Substitutions in an antibody Fv against an archaeal ArsR family regulator

The target is an ArsR family transcriptional regulator from Archaea.

Target sequence: MGQFEVFSFLHKADGWFTSREIAEQLGASLGSVTMSLKKLRESNLIDCRSGPKQNSYVYRGLCGSAAKKKP

Starting Fv, numbered sequentially along each chain: VH: EVQLVESGAEVKKPGSSVKVSCKASGYTFTVHSIHWVRQAPGQGLEWMGGILIYNGNIYYAQKFQGRVTITADESTSTAYMELSSLRSEDTAVYYCARRPGGGLLTLYVWGQGTTVTVSS VL: QSALTQPASVSGSLGQSVTISCTGTSSVMGDDGYLSWYQQHPGKAPNLMIYEDIRLSGVSNRFSGSKSGNTASLTISGLQAEDEADYYCSSYTSSSVFVFGGGTKLTVL

Modelled complex:
């Protein structure tokens, strides 16, 4: 529970979101979402970059293309 | 381009209801939130509530709890705000606004506003 | 009463600077609150100018925002006639609700 729902949201959303935004959209705890994002990031299944607020990060799903080959 | 287009002006009698629509375009409707803000003549902005469309969660300002109903129709990319038991002090411009993603926890795109006049 | 306090009006002469304050409690303005500034001309929808300290695209660099403790400030330098408008602060709170300040009417002399 958690990883699939986070992955599915990010794939459908086609945009960048903070962990707080994802937790709000899924009705899930921030801790659960944060753990899911860590695992997805470690598996190279999502993108991550710095967010607009200091010490924040935003996450994006990968497009349905084969772009995931980039090391 | 992201756009929010609201329904036309309304004149209502006290005790009736009004339902304002907000048609969204230029983004994936289901993964963002729509909020409603009103402004009485000569007065400030007042948040009424919002809907997170993906999970269907709705938040209401306590002042409007019990009188306001916020809904969305994914098939038409349209959000609605219905205010019941209208009084003359409900005369205002009603705006819809979109909170985007990207960590922007703010109301970035606004509709043009819908004037609702409540008079006997 | 608004949970965010703004002065009712401020004024400044062409070419000068003005600062509009926005003050709230820690629950509204604290580390988990997200501050925005809107400009509104008569008969028009509000226009988002500043989110936190970030100026939105197309907004003149004469506008800047800052926040210290429970007080946020909007500074407008090089005042121009078109800056005459109403200005609102808002917070997106830790409870996932928006709160607006009462608004400030800026008069350009």
């Amino acid at each position: 529970m958690g990883q699939f729902e986070v992955f599915s949201f990010l794939h459908k959303a086609d945009g960048w979101f903070t962990s707080r935004e994802i937790a709000e959209q899924l009705g899930a705890s921030l801790g659960s979402v944060t753990m899911s994002l860590k695992k997805l990031r470690e598996s190279n299944l999502i993108d991550c970059r710095s967010g607009p607020k200091q010490n924040s990060y935003v996450y994006r799903g990968l497009c349905g293309s084969a772009a995931k080959k980039k090391p | 381009e992201v756009q929010l287009v609201e329904s036309g002006a309304e004149v209502k009698k006290p005790g009736s209801s009004v339902k304002v629509s907000c048609k969204a375009s230029g983004y994936t409707f289901t993964v963002h939130s729509i909020h409603w803000v009103r402004q009485a003549p000569g007065q400030g902005l007042e948040w009424m509530g919002g809907i997170l469309i993906y999970n269907g969660n709705i938040y209401y300002a306590q002042k409007f709890q019990g009188r306001v109903t916020i809904t969305a129709d994914e098939s038409t990319s349209t959000a609605y705000m219905e205010l019941s038991s209208l009084r003359s002090e409900d005369t205002a411009v009603y705006y819809c606004a979109r909170r985007p993603g990207g960590g922007l926890l703010t109301l970035y795109v606004w509709g043009q506003g819908t004037t609702v006049t409540v008079s006997s | 009463q608004s949970a965010l306090t703004q002065p009712a009006s401020v004024s400044g002469s062409l070419g000068q600077s003005v600062t509009i304050s926005c003050t709230g409690t820690s629950s509204v303005m604290g580390d988990d609150g997200y501050l925005s500034w809107y400009q509104q001309h008569p008969g028009k929808a509000p226009n988002l100018m500043i989110y936190e300290d970030i100026r939105l695209s197309g907004v003149s660099n004469r506008f800047s925002g800052s926040k210290s403790g429970n007080t946020a400030s909007l500074t407008i330098s090089g005042l121009q006639a078109e800056d005459e408008a109403d200005y609102y602060c808002s917070s997106y709170t830790s409870s996932s609700v928006f709160v607006f300040g009462g608004g400030t009417k800026l008069t350009v002399l």

All structures, and the effects judged from their interfaces, are computed predictions rather than measurements.

Variant 1. Heavy Asn55Tyr, heavy Gly101Asn and light Tyr92Arg are made in the starting design, the initial reference. Asn55 hydrogen-bonds to the backbone of target Glu24 and Gln25, Gly101 grazes target Trp16, Phe17 and Glu21, and Tyr92 lies against target Arg20 and Glu24. With these substitutions, the Fv is predicted to bind worse. No reliable pose emerges, and no single change can be blamed.

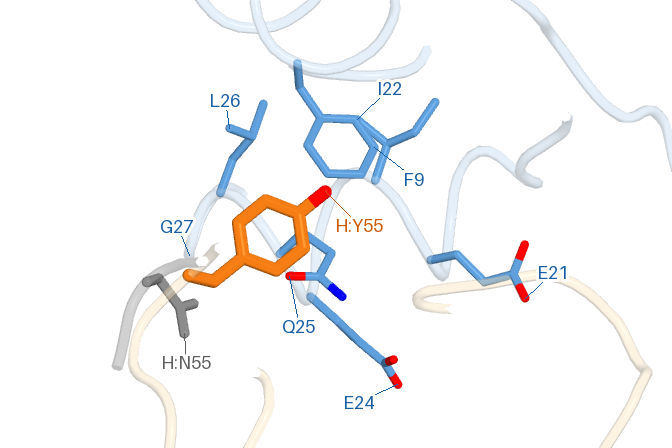
Heavy Asn55Tyr overlaid on the reference pose near target Glu24 and Gln25, with the old side chain gray, the new one orange and target residues blue. Each close-up shows one of several predicted models, with close polar atoms joined by dashes; the text counts only contacts that most of the models share.

Variant 2. The heavy chain takes His32Trp, Tyr54Leu and Gly101Trp. His32 rests on target Phe17, Tyr54 covers target Phe9, Gln25 and Leu26, and Gly101 makes only glancing contact. The predicted effect on binding is negative. The Fv cannot be placed with confidence; crowding by two tryptophans and loss of the tyrosine ring are both possible causes.

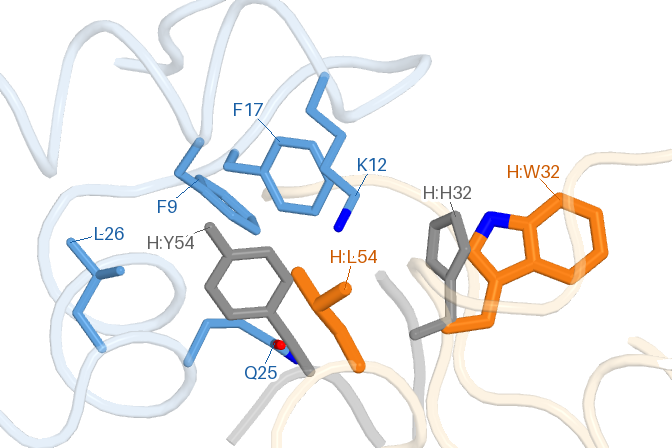
Heavy Tyr54Leu and His32Trp with target Phe9, Phe17, Gln25 and Leu26.

Variant 3. Light Tyr92Glu replaces the CDR-L3 ring that lies across target Arg20 and Glu24 and hydrogen-bonds to the latter. This variant is modelled as a weaker binder than the reference. Its pose is uncertain. Glutamate could in principle pair with target Arg20, but it gives up aromatic packing and may repel target Glu24.

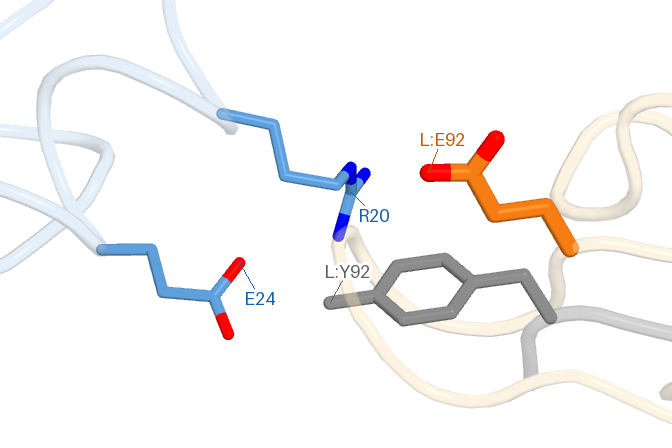
Light Tyr92Glu with target Arg20 and Glu24.

Variant 4. Light Ser94Asn changes a CDR-L3 residue that only brushes target Arg20. Predicted affinity is essentially unaltered, and the reference stays. Asparagine makes the same marginal contact, suggesting that neither polar side chain contributes much here.

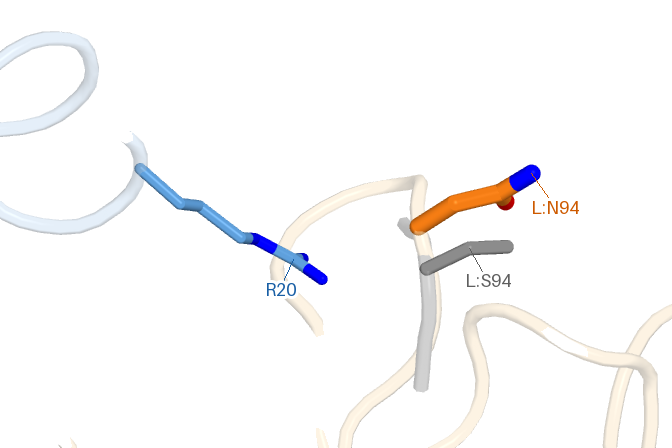
Light Ser94Asn beside target Arg20.

Variant 5. Light Ser96Arg replaces a CDR-L3 serine that hydrogen-bonds to target Glu24. If it is made, the Fv is expected to bind worse. No dependable pose is found. Although arginine complements the charge of glutamate, it may be too long for the space that serine occupies.

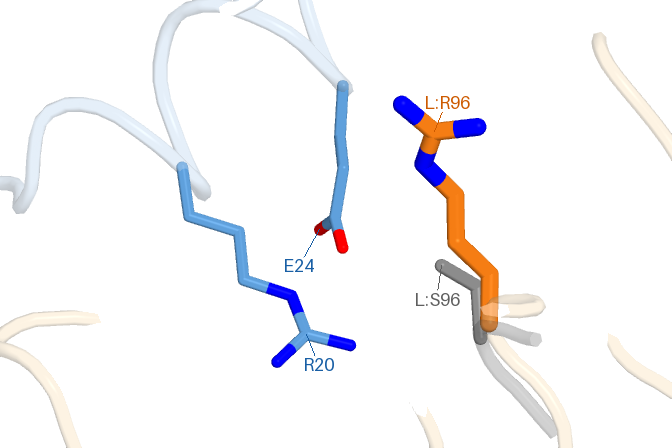
Light Ser96Arg with target Arg20 and Glu24.

Variant 6. Light Tyr92Val puts a small branched side chain in place of the ring on target Arg20 and Glu24. The computed effect on binding is negative, and the pose is unresolved. Since both valine and glutamate fall short, the position probably depends on tyrosine's reach, flat surface or hydroxyl.

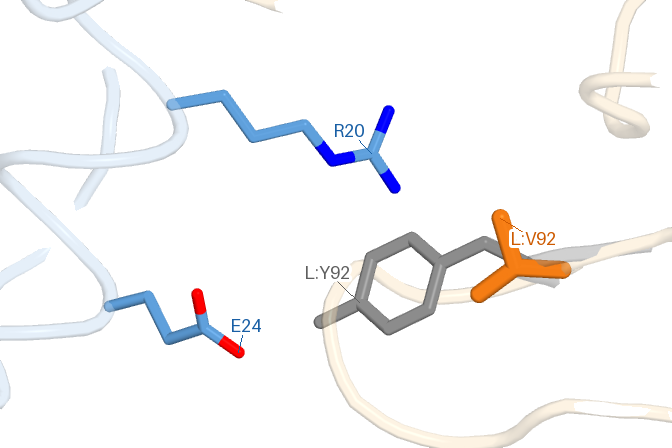
Light Tyr92Val with target Arg20 and Glu24.

Variant 7. Heavy Asn55Phe and Gly101Thr accompany light Ser96Arg. Asn55 bonds to the target backbone at Glu24 and Gln25, Gly101 skims the surface, and Ser96 bonds to target Glu24. The combination is a weaker predicted binder than the reference and has no trustworthy pose. Phenylalanine cannot supply the amide's hydrogen bonds, but Ser96Arg is unfavorable alone and could account for the result.

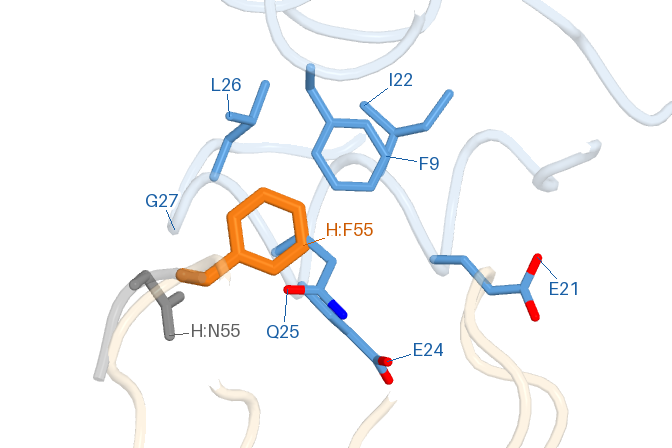
Heavy Asn55Phe overlaid on the reference pose near target Glu24, Gln25 and Leu26.

Variant 8. Light Met29Phe alters a CDR-L1 residue with no persistent target contact. Modelled affinity is about the same, so methionine is retained. Phenylalanine also stays clear of the target, which likely explains why this hydrophobic exchange matters little.

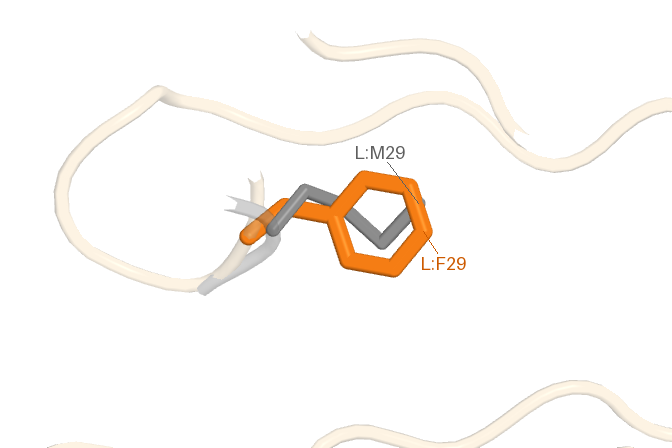
Light Met29Phe, with no target residue near enough to draw.

Variant 9. The heavy chain takes Leu52Val, Tyr54Arg and Arg99Lys. Leu52 leans on target Glu24, Arg99 forms a salt bridge with that glutamate, and Tyr54 meets target Phe9, Gln25 and Leu26. With these changes, the Fv is predicted to bind worse. Its placement is unreliable. Arginine may suit the largely nonpolar patch poorly, and lysine may miss the salt bridge's geometry, but neither is tested alone.

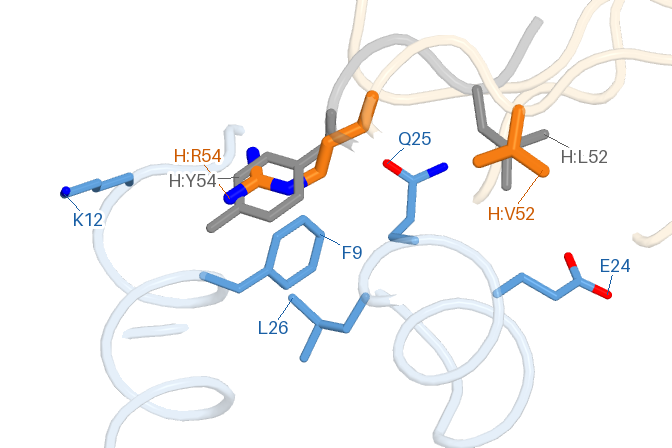
Heavy Tyr54Arg and Leu52Val with target Phe9, Glu24, Gln25 and Leu26.

Variant 10. Heavy Thr30Glu and Leu52Thr come with light Val97Thr. Thr30 scarcely reaches target Lys12, Leu52 contacts target Glu24, and Val97 has no stable target partner. The predicted effect on binding is strongly positive, and this variant becomes the reference. Glu30 forms a salt bridge with target Lys12, Thr52 settles against target Gln25, and Thr97 remains out of contact. Heavy Val31 trades its backbone hydrogen bond to target Gln25 for packing against target Lys12, while heavy Leu105 gains target Arg20 and light Glu52 gains target Lys53. The new charge pair or a smaller, more polar residue beside the target helix could help, but the credit belongs to the set.

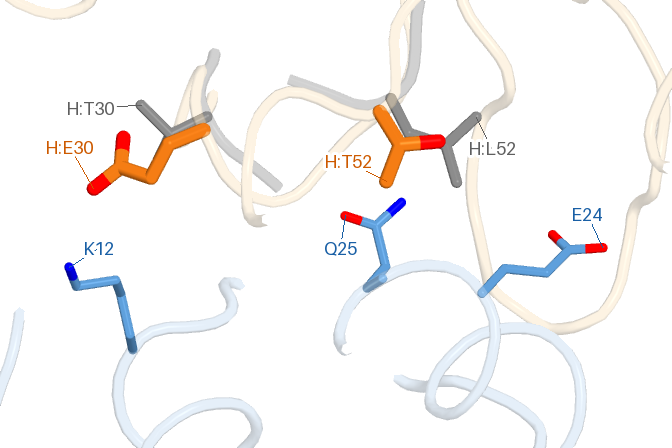
Heavy Leu52Thr and Thr30Glu with target Lys12, Glu24 and Gln25.

Variant 11. Heavy Thr28Ser removes a methyl group from a CDR-H1 residue that engages target Asp14 through packing and a backbone hydrogen bond. The variant is modelled as a far weaker binder than the reference. Serine hardly meets Asp14. Heavy Val31 leaves target Lys12 and regains its bond to target Gln25, while heavy Asn55 loses its bond to that residue's backbone. The methyl may help seat the loop, so that its loss spreads to other contacts.

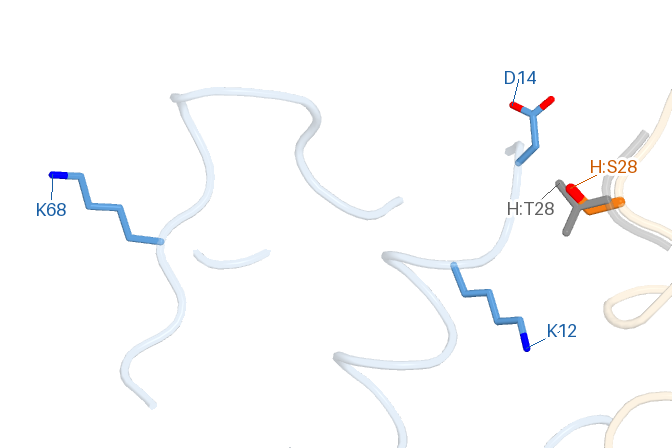
Heavy Thr28Ser with target Lys12, Asp14 and Lys68.

Variant 12. Heavy Glu30Ala, heavy Asn55Ser and light Ser96Arg change the respective partners of target Lys12, the target helix backbone and target Glu24. Predicted affinity is severely compromised, with no convincing pose. Several polar contacts may be lost together, though the presence of Ser96Arg again obscures the cost of the others.

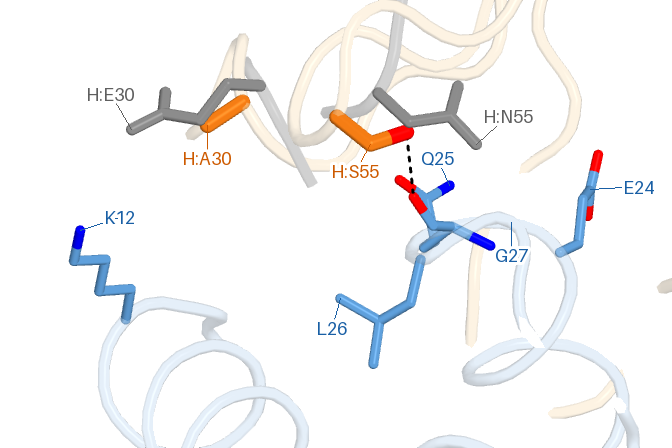
Heavy Asn55Ser and Glu30Ala with target Lys12, Glu24 and Gln25.

Variant 13. Light Ser96Tyr swaps the serine bonded to target Glu24 for a much larger hydroxyl-bearing residue. If it is made, the Fv is expected to bind far worse. Tyrosine presses against Glu24 without the hydrogen bond. Heavy Thr52 and Arg99 gain polar contacts with target Glu24 and Glu21, respectively, but heavy Val31, Leu104 and Leu105 lose their packing against target Lys12, Pro52 and Arg20. Together with the arginine result, this suggests that light position 96 has little room for bulk.

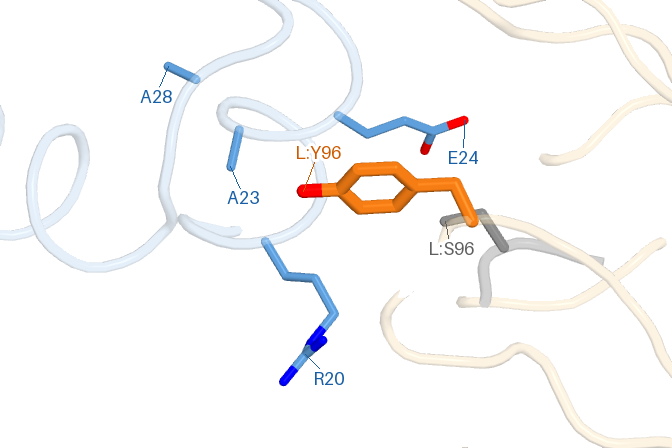
Light Ser96Tyr with target Arg20, Ala23 and Glu24.

Variant 14. Heavy Pro100Gly joins light Val28Asp and the reversion light Thr97Val. None of the outgoing residues contacts the target consistently. The computed effect on binding is positive, and all three substitutions pass into the reference. The new residues also lack lasting contacts. Elsewhere, heavy Val31 gains target Phe17, and light Tyr34 replaces heavy Leu105 against target Arg20. Glycine might let CDR-H3 relax, but the contacts do not clearly explain the gain.

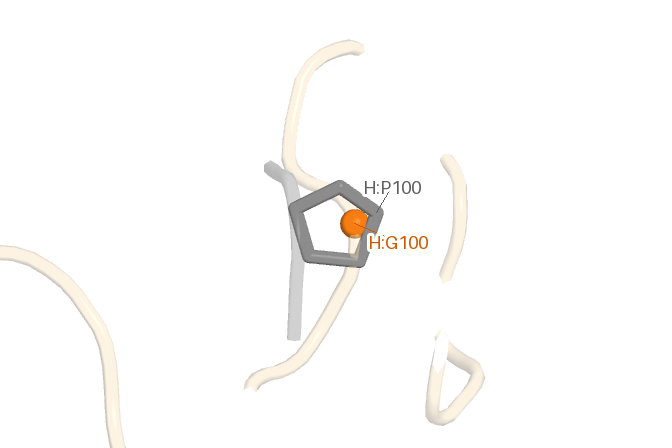
Heavy Pro100Gly, with no target residue near enough to draw.

Variant 15. The heavy chain takes His32Tyr, Gly102Asn and Gly103Phe. His32 sits against target Phe17, while the backbones of Gly102 and Gly103 hydrogen-bond to the target's Trp16 backbone and Glu21, respectively. This variant is a weaker predicted binder than the reference. Tyr32 keeps Phe17 and bonds to the backbone of target Asp14, Asn102 lies on Trp16, and Phe103 reaches target Pro52 and Val58. The light chain gains hydrogen bonds to target Lys53 but loses packing at target Arg20 and Pro52. Both bonds made by the glycines disappear, which may outweigh the added contacts.

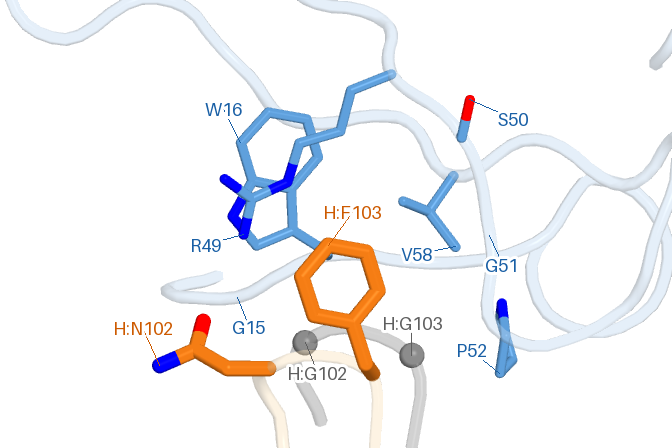
Heavy Gly103Phe and Gly102Asn near target Trp16, Pro52 and Val58, with the reference overlaid on the variant's pose.

Variant 16. Heavy His32Tyr is now made alone, changing the ring that meets target Phe17. Predicted affinity is improved, and the variant becomes the reference. Tyrosine stays against Phe17, this time without the bond to target Asp14. Heavy Leu105 takes target Arg20 back from light Tyr34, and light Ser96 loses its bond to target Glu24. The larger ring probably packs more effectively, a benefit apparently masked by the glycine substitutions in variant 15.

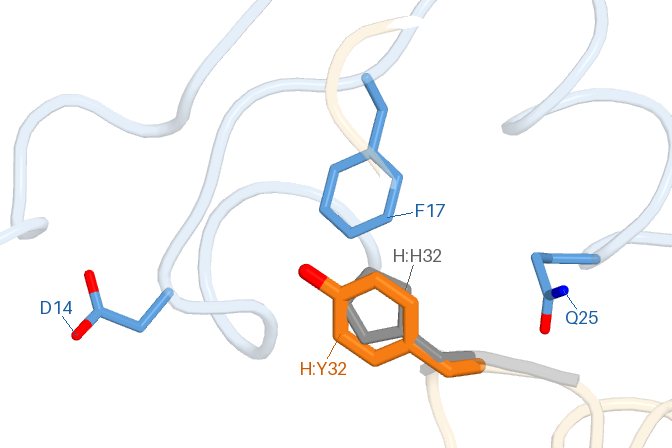
Heavy His32Tyr with target Asp14, Phe17 and Gln25.

Variant 17. Heavy Glu30Ala removes the side chain that forms a salt bridge with target Lys12. With this substitution, the Fv is predicted to bind about equally well, and the reference keeps glutamate. Alanine only grazes target Lys12 and Gln25, but heavy Val31 packs against the former, heavy Ser33 bonds to the latter, and light Tyr34 regains target Arg20. The salt bridge appears dispensable, perhaps because these contacts compensate.

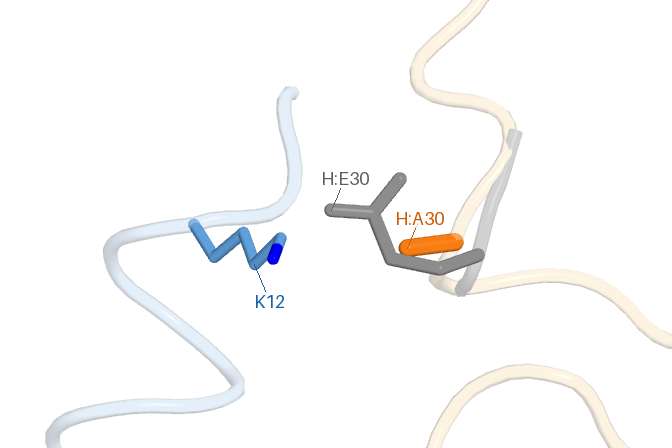
Heavy Glu30Ala beside target Lys12.

Variant 18. Heavy Gly103Tyr adds a ring where the CDR-H3 backbone hydrogen-bonds to target Glu21. The modelled effect on binding is strongly negative. Like phenylalanine, tyrosine reaches target Pro52 and Val58 and loses the backbone bond. Heavy Arg99 and Gly102 pick up Glu21, but light Ile54 parts from target Pro52 and heavy Leu105 from target Arg20. Glycine probably permits a close fit that either aromatic residue disrupts.

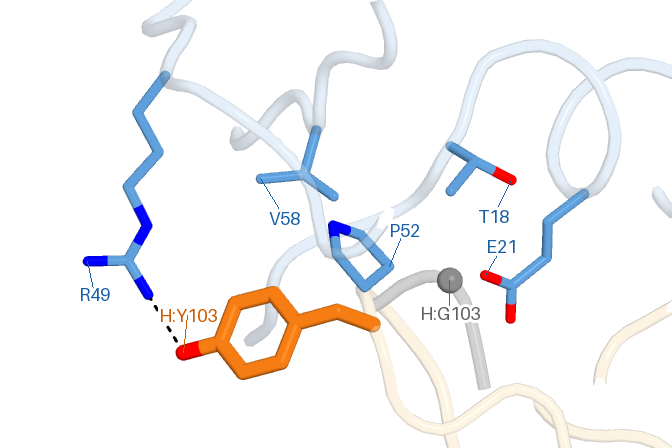
Heavy Gly103Tyr with target Glu21, Pro52 and Val58.

The best design overall is variant 16, which is predicted to bind far better than the start. It carries heavy Thr30Glu, His32Tyr, Leu52Thr and Pro100Gly, together with light Val28Asp.

Final sequence: VH: EVQLVESGAEVKKPGSSVKVSCKASGYTFEVYSIHWVRQAPGQGLEWMGGITIYNGNIYYAQKFQGRVTITADESTSTAYMELSSLRSEDTAVYYCARRGGGGLLTLYVWGQGTTVTVSS VL: QSALTQPASVSGSLGQSVTISCTGTSSDMGDDGYLSWYQQHPGKAPNLMIYEDIRLSGVSNRFSGSKSGNTASLTISGLQAEDEADYYCSSYTSSSVFVFGGGTKLTVL

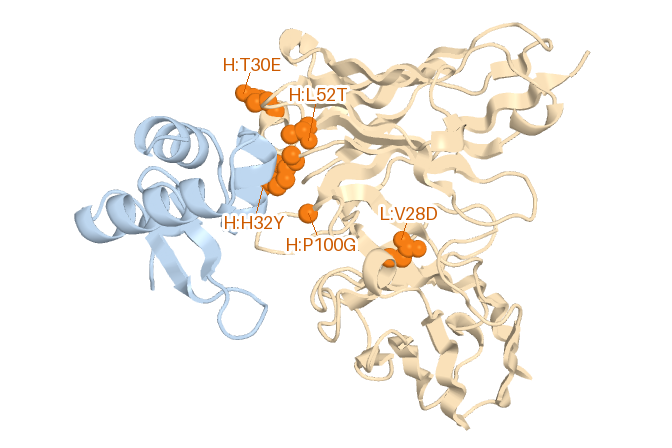
The final complex, with the target pale blue, the Fv pale orange and side chains that differ from the start as orange spheres.

The predictions favor a binder that grips the target helix from Arg20 to Leu26 with aromatic rings and well-placed polar groups. Light Tyr92 spans target Arg20 and Glu24, and a small serine suits light position 96, bonding to target Arg20 in the final model. Heavy Arg99 pairs with target Glu24, heavy Thr52 and Asn55 meet target Gln25, and heavy Tyr54 covers target Phe9 and Leu26, although these heavy positions are varied only in combinations.

Along the target loop from Asp14 to Phe17, the models prefer threonine at heavy 28 and tyrosine at heavy 32. They also favor glycine at heavy 103, and probably 102, where the backbone itself bonds to the target. Heavy 30 and light 29 and 94 tolerate the alternatives tried. The changes to avoid, by these predictions, are adding bulk at light 96 or heavy 103, removing the ring at light 92, and trimming heavy Thr28 to serine.